The target was a bacterial Smr domain-containing protein.

Target sequence: MDEHSLEEPVVVPIEDTLDLHTFRPEEVKELLDDYLEAALVKEFHEVLIIHGKGSGTLRKRVHSILHKHPLVSNIRQAGALQGGWGATIVVLKRN

Starting nanobody, numbered sequentially along its chain: EVQLLESGGGLVQPGGSLRLSCAASGFTFSFLFMSWVRQAPGKGPEWVSGIRGFSGTTYYADSVKGRFTISRDNSKNTLYLQMNSLRAEDTAVYYCARSFRYWGRFTLEYRGQGTLVTVSS

Folding the sequences together gives this model.
């Protein structure tokens, strides 16, 4: 976290998809916390988390975080066109 | 409507202490990352400290670490900043802010009107 940085008015649009497949399992907790808070602030109802298929280690870590996450109402497997087993749909709680 | 109202500012001598409060309404306070940001006269805003809603994990700018303590009371929808060992360079308007981080960059979504802290002999 860059504790001294405040952004100038150049805005990066927040997307309803977060792609984590290149990250290590130990790296994703803070990324997910940050992203889910941002998604809630931007009033997304559902978001897509891409974790990849791989050995399943990253998928399991992501699911463990999401199942326990206070901002998450529900999760489900993505449809085939959205990434299938390599991605998870997250339903957010209302803000 | 999101509302943030800061209080507790004032005039204090160097080495002194103040406690700032921020009353929040219009959103689910316990869900969201909250920050204190300050702006000295003629300078740009400086992020001071932040705290996550559920975990309570705290974060501090290097300039205030060890002197300031952020806290929150989710049952009262209130954010606090305990400021100790104050110095002239801490003089600023302090803002309570609803904030989030996206790809490593802070964004302040809402802030209050601010409360003035003056540290002077």
């Amino acid at each position: 976290m860059d504790e001294h940085s405040l952004e100038e008015p150049v805005v990066v649009p927040i997307e309803d998809t977060l792609d984590l497949h290149t990250f290590r399992p130990e790296e994703v907790k803070e990324l997910l916390d940050d992203y889910l808070e941002a998604a809630l602030v931007k009033e997304f109802h559902e978001v897509l988390i891409i974790h990849g298929k791989g050995s399943g280690t990253l998928r399991k870590r992501v699911h463990s975080i999401l199942h326990k996450h206070p901002l998450v109402s529900n999760i489900r497997q993505a449809g085939a066109l959205q990434g299938g087993w390599g991605a998870t749909i997250v339903v957010l709680k209302r803000n | 409507e999101v509302q943030l109202l800061e209080s507790g500012g004032g005039l204090v001598q160097p080495g002194g202490s103040l406690r700032l409060s921020c009353a929040a309404s219009g959103f689910t306070f316990s869900f969201l990352f909250m920050s204190w940001v300050r702006q000295a006269p003629g300078k740009g805003p400086e992020w001071v400290s932040g705290i996550r809603g559920f975990s309570g994990t705290t974060y501090y700018a290097d300039s205030v670490k060890g002197r300031f303590t952020i806290s929150r009371d989710n049952s009262k929808n209130t954010l606090y900043l305990q400021m100790n060992s104050l110095r002239a360079e801490d003089t600023a308007v302090y803002y309570c802010a609803r904030s989030f981080r996206y790809w490593g960059r802070f964004t302040l979504e809402y802030r209050g009107q601010g409360t003035l802290v003056t540290v002077s002999s």

All structures described here were computed models, and all binding outcomes were predictions rather than measurements.

The first variant, F31V+Y59V, was predicted to come out far behind the starting design, which served as the reference. In CDR1, F31 had rested against target residues L40, L71, K93 and N95, while Y59 in CDR2 had only grazed the target's E30. The variant could not be placed reliably on the target. Losing the well-packed ring at position 31 seemed the likelier cause, but the swaps were not tried separately. Neither was kept.

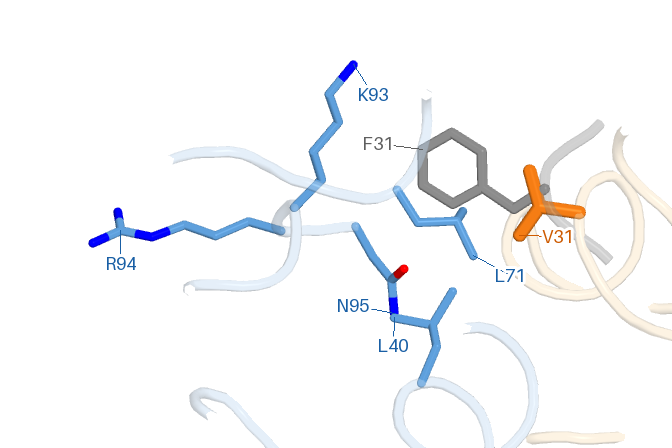
F31V near target residues L40, L71, K93 and N95, with the old side chain in gray, the new one in orange and the target's residues in blue. Each close-up shows one of several predicted models, with close polar atoms joined by dashes; the discussion ignores those that don't recur across predictions.

Variant F100Y showed a predicted gain in affinity. In CDR3, F100 had lain against the target's I14, A38, V41 and K42, and tyrosine held on to all but K42. The swap preserved an aromatic ring on a largely nonpolar patch and added a hydroxyl group, although the contacts in this model did not explain the gain. This variant became the reference.

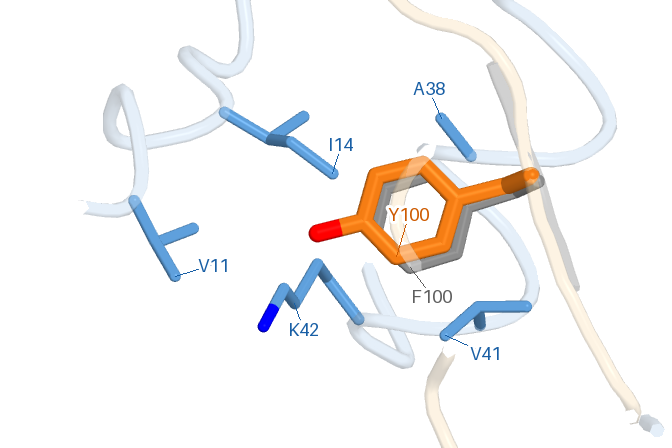
F100Y with target residues I14, A38, V41 and K42.

The model estimated that W103Q diminished binding. The CDR3 tryptophan had nestled against the target's L18, F23 and L31, whereas glutamine only brushed the target's V12. The nanobody shifted, and its Y102 lost a hydrogen bond to the target backbone at E15. A smaller, polar amide was probably a poor substitute for a broad ring among hydrophobic side chains, and W103 stayed.

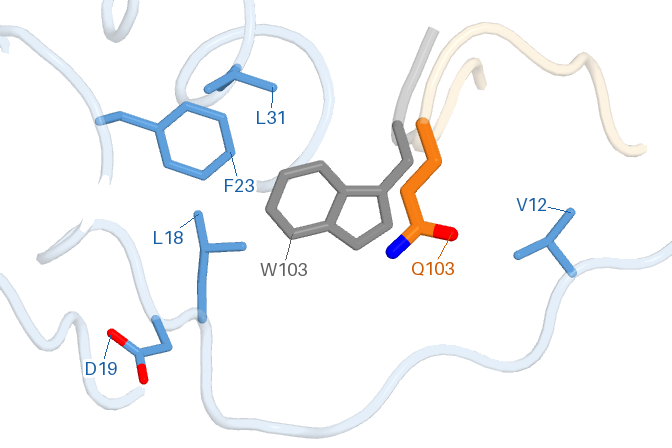
W103Q beside the target's V12, L18, F23 and L31.

After R105Q, computed binding moved neither up nor down to any clear degree. This CDR3 arginine had formed a salt bridge with the target's E7 in the starting model, but in the reference it merely skimmed the target's H4. Glutamine lay lightly against target residues V10 and V12 in a shifted pose. One marginal contact had apparently been traded for another, and the reference stood.

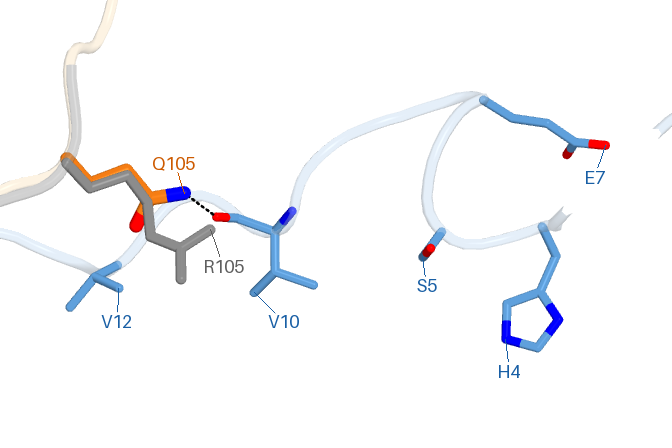
R105Q with target residues H4, E7, V10 and V12.

R105K was expected to come out about level with the reference. Lysine retained the positive charge, yet like glutamine it exchanged a faint contact with the target's H4 for faint contacts with its V10 and V12. With charged and neutral replacements faring alike, charge at position 105 seemed to matter little in this background. Arginine was retained.

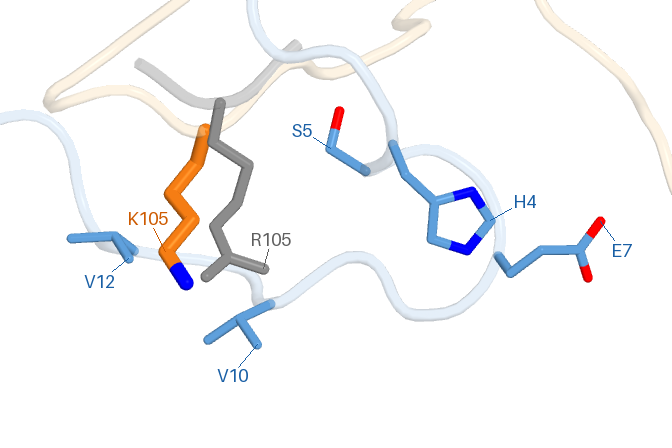
R105K with target residues H4, E7, V10 and V12.

Variant G53K, modeled against the target, showed a large loss in predicted affinity. The CDR2 glycine had just reached the target's E37, and with lysine there was no dependable pose to inspect. A nearby acidic residue might seem to invite a positive charge, but there may have been no room for a long side chain, or the loop may have needed the backbone freedom of glycine. The swap was dropped.

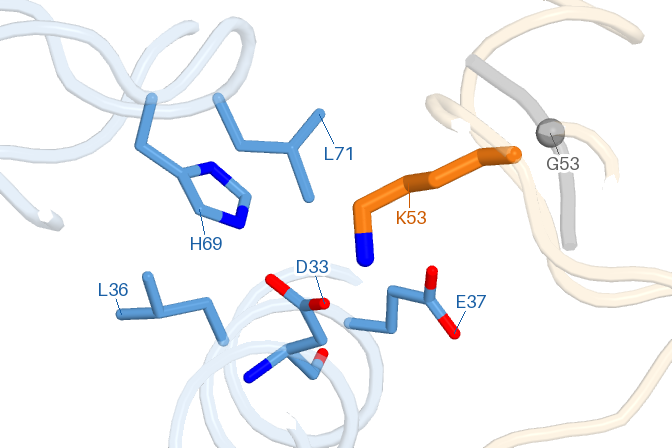
G53K laid onto the reference pose, near target residues D33, L36, E37, H69 and L71.

By the model's estimate, L32F boosted binding greatly. Leucine at this CDR1 position had contacted the target's V41. Phenylalanine kept that contact and also reached N95, the last residue of the target sequence. The larger, flat side chain probably covered surface that leucine had left open, while remaining a suitably nonpolar partner for valine. The reference now carried L32F+F100Y.

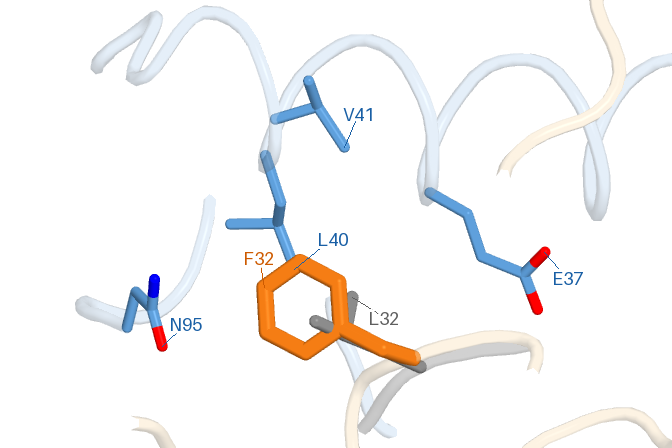
L32F beside the target's E37, L40, V41 and N95.

With F32T, modeled binding moved downward. The ring's contacts with target residues V41 and N95 vanished, and threonine found no lasting partner. Elsewhere in the nanobody, F31 came away from the target's N95 and Y59 from its E30. New contacts between the nanobody's F54 and the target's D33, E37 and H69 evidently did not compensate. Position 32 appeared to reward hydrophobic bulk, and phenylalanine remained.

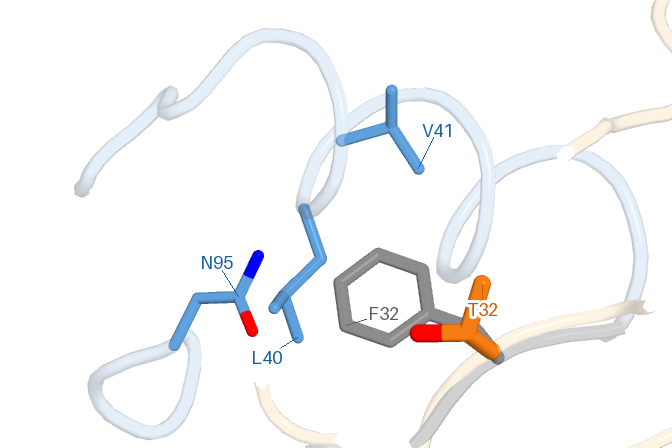
F32T with target residues L40, V41 and N95.

W103L was predicted to fall behind the reference. Leucine gave up the tryptophan's packing against the target's L18, F23 and L31 and only grazed its V12. The nanobody also lost the contact from Y59 to target E30 and the hydrogen bond from Y102 to the target backbone at E15. This suggested that hydrophobic character was not enough without the reach of a large ring. The reference was unchanged.

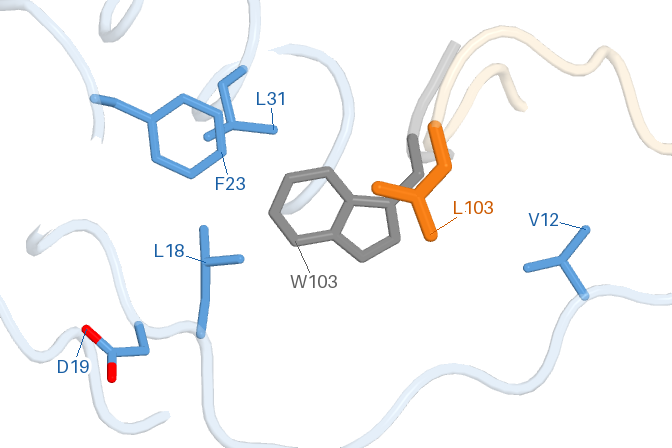
W103L near target residues V12, L18, F23 and L31.

Variant F32L+W103L gave a large loss in computed affinity. L32 still met the target's V41 but no longer its N95, and L103 kept only a slight touch on the target's L31. The pose shifted: the nanobody's Y100 and Y102 gained contacts with target K42 and L18, respectively, but its T28 lost a backbone hydrogen bond to N95, and its Y59 and R101 stopped packing against target E30. Each leucine had been inferior to the aromatic residue in a single comparison, so their costs plausibly accumulated. Neither was carried forward.

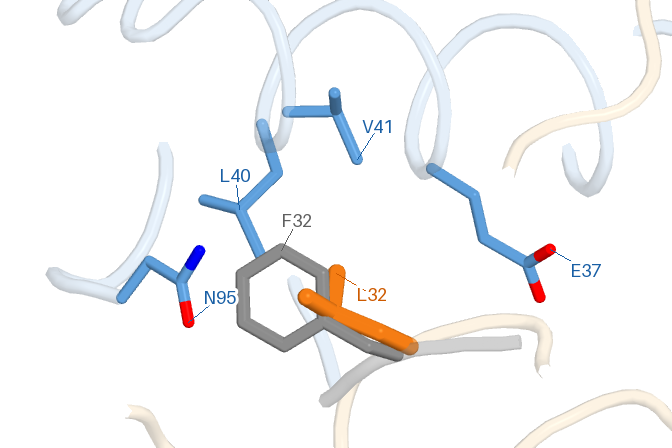
F32L beside the target's E37, L40, V41 and N95.

The model estimated that Y102M+E109D strengthened binding. Both swaps lay in CDR3. Y102 had packed against the target's V12, I14 and Y35 and bonded to its backbone at E15; methionine gave up the hydrogen bond, kept the packing and added target D34. D109 met the target's V41 just as glutamate had.

The nanobody also settled differently. Its framework residue P45 met the target's P9, and its W47 gained packing and a backbone-to-backbone hydrogen bond with the target's E7, although Y59 lost its packing against target E30. A flexible methionine or a shorter acidic side chain may have allowed this adjustment, but neither could be credited alone. Both entered the reference.

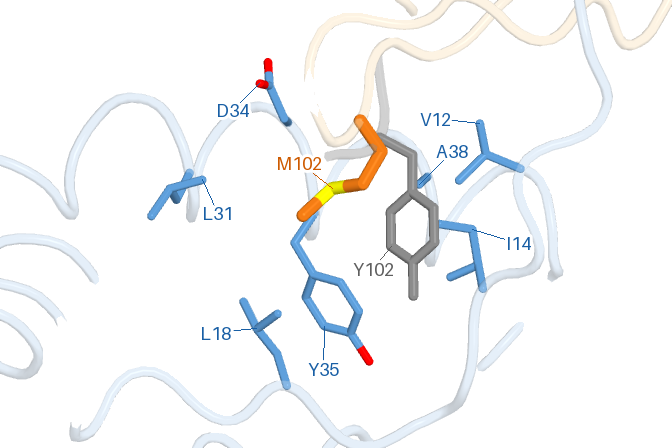
Y102M among target residues V12, I14, D34 and Y35.

After F54V, predicted binding stayed about where it was. The CDR2 phenylalanine had covered the target's P70 and L71, while valine reached only P70, and the nanobody's T28 lost a hydrogen bond to the target's N95. A smaller nonpolar group thus seemed adequate at position 54. It offered no clear advantage, so F54 was kept.

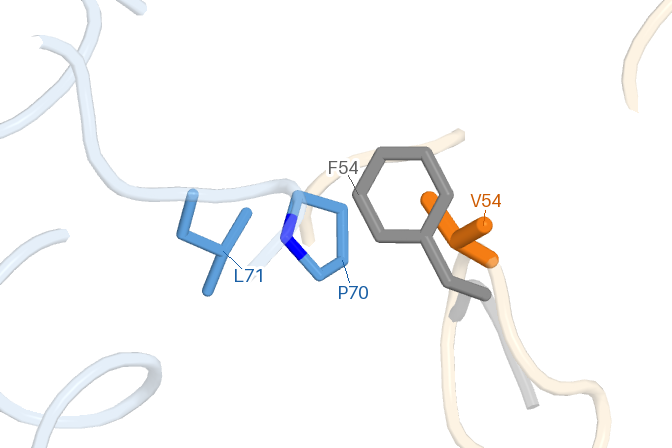
F54V with target residues P70 and L71.

T107N was expected to trail the reference. In CDR3, T107 had formed hydrogen bonds to the target backbone at V10 and V12, whereas asparagine sat only loosely along V10, V11 and V12. The framework contacts of P45 and W47 with the target's P9 and E7 also disappeared, though the nanobody's Y100 gained contact with target K42. Threonine's short hydroxyl-bearing side chain probably had a geometry that the longer amide could not reproduce, and it stayed.

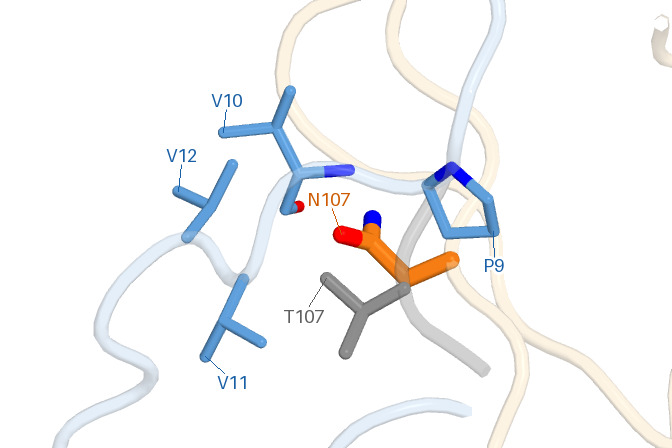
T107N along the target's P9, V10, V11 and V12.

Variant W103I registered a loss in predicted affinity. Where tryptophan had spanned the target's L18, F23 and L31, isoleucine made no persistent contact, and the framework residues W47 and A61 parted from the target's E7. Like leucine, this branched aliphatic side chain appeared too short for the hydrophobic patch. The swap was set aside.

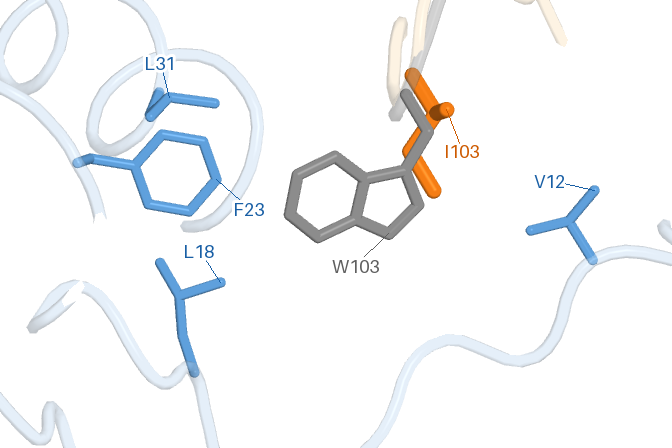
W103I near target residues V12, L18, F23 and L31.

In the model's estimate, T28V+W103Y left binding essentially unchanged. In CDR1, valine preserved the backbone hydrogen bond from position 28 to the target's N95 and replaced threonine's side-chain bond with packing. Y103 left the target's L18, F23 and L31 but settled against its V12. Another aromatic ring may have been tolerable at 103, or a gain from T28V may have masked a loss; the pair could not distinguish these readings. The reference stood.

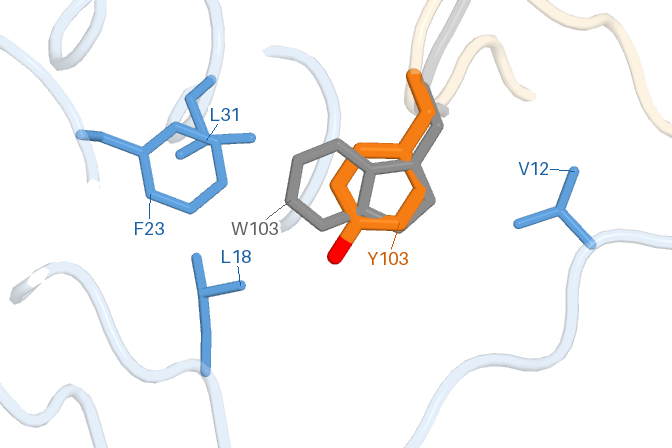
W103Y beside the target's V12, L18, F23 and L31.

With W103L, now made in the background containing M102 and D109, computed binding moved downward. Leucine lost the target's L18, F23 and L31 and held no stable contact in their place. The pose shifted, separating the nanobody's P45 and W47 from the target's P9 and E7. The preference for tryptophan over leucine had therefore survived the neighboring changes, and W103 was retained.

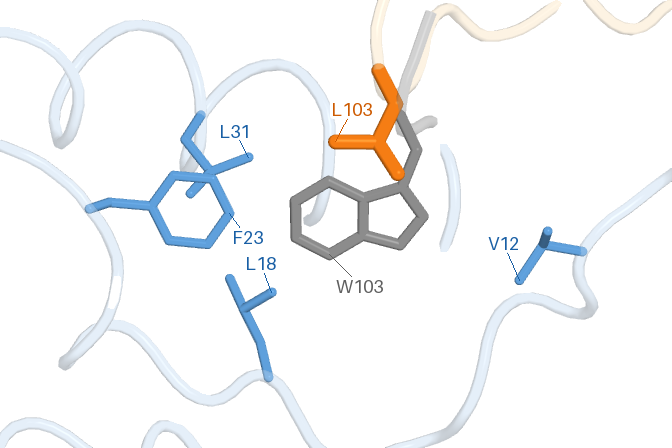
W103L with target residues V12, L18, F23 and L31.

F54H+T107N was predicted to come out behind the reference. Histidine kept the target's P70, lost its L71, and both packed against and hydrogen-bonded to its D33. N107 forfeited threonine's bonds to the target backbone and merely brushed V11. The nanobody's P45 and A61 lost target P9 and E7, and its Y100 lost a hydrogen bond to the target backbone at V12. Since T107N had been unfavorable alone, it was the likelier cause, and any benefit from histidine did not offset it. Neither swap was kept.

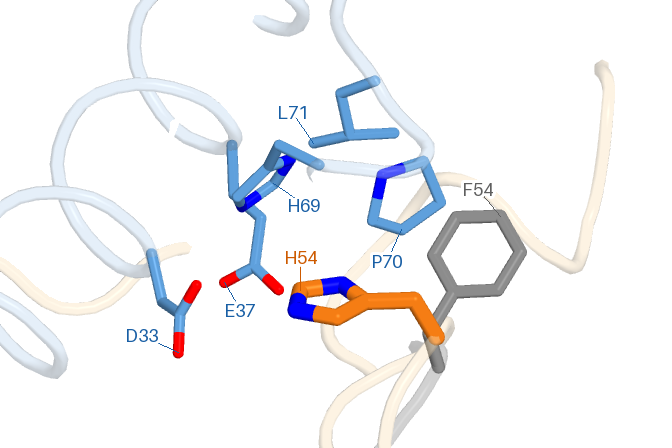
F54H near the target's D33, E37, H69, P70 and L71.

The best design overall was L32F+F100Y+Y102M+E109D, which had a confidently modeled interface and far better predicted binding than the starting nanobody.

Its sequence was: EVQLLESGGGLVQPGGSLRLSCAASGFTFSFFFMSWVRQAPGKGPEWVSGIRGFSGTTYYADSVKGRFTISRDNSKNTLYLQMNSLRAEDTAVYYCARSYRMWGRFTLDYRGQGTLVTVSS

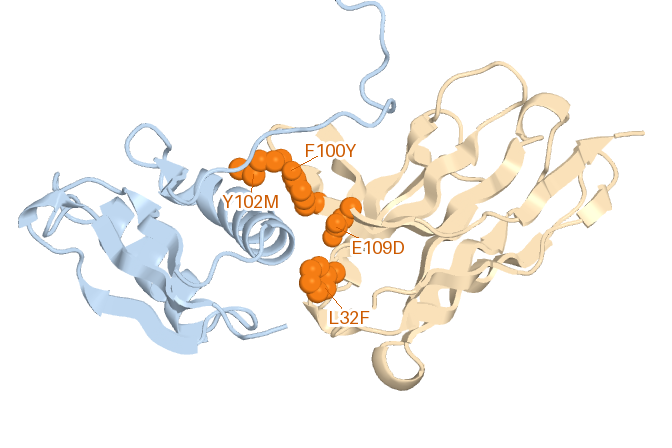
The whole final complex, with the target in pale blue, the nanobody in pale orange and the side chains of L32F+F100Y+Y102M+E109D as orange spheres.

Taken together, the predictions favored a binder that covered this target's nonpolar patches with large side chains. In CDR1, that meant aromatic F31 and F32 over the target surface around L40, V41 and N95. In CDR3, it meant Y100 against target I14, A38 and V41, W103 against target L18, F23 and L31, and M102, tested only together with D109, against target V12, I14 and Y35. Polar contacts completed the modeled interface. The nanobody's T107 hydroxyl and the backbones of its W47 and F106 bonded to the target loop from E7 to V12, while R52 and R101, which were never varied, formed salt bridges with the acidic target helix bearing E30, D34 and E37.

Binder position 54 tolerated valine, and position 105 tolerated glutamine or lysine in the earlier background where they were tried. The predictions argued against smaller side chains at 32, nonaromatic residues at 103, asparagine at 107, lysine in place of G53, and the joint replacement of F31 and Y59 by valine.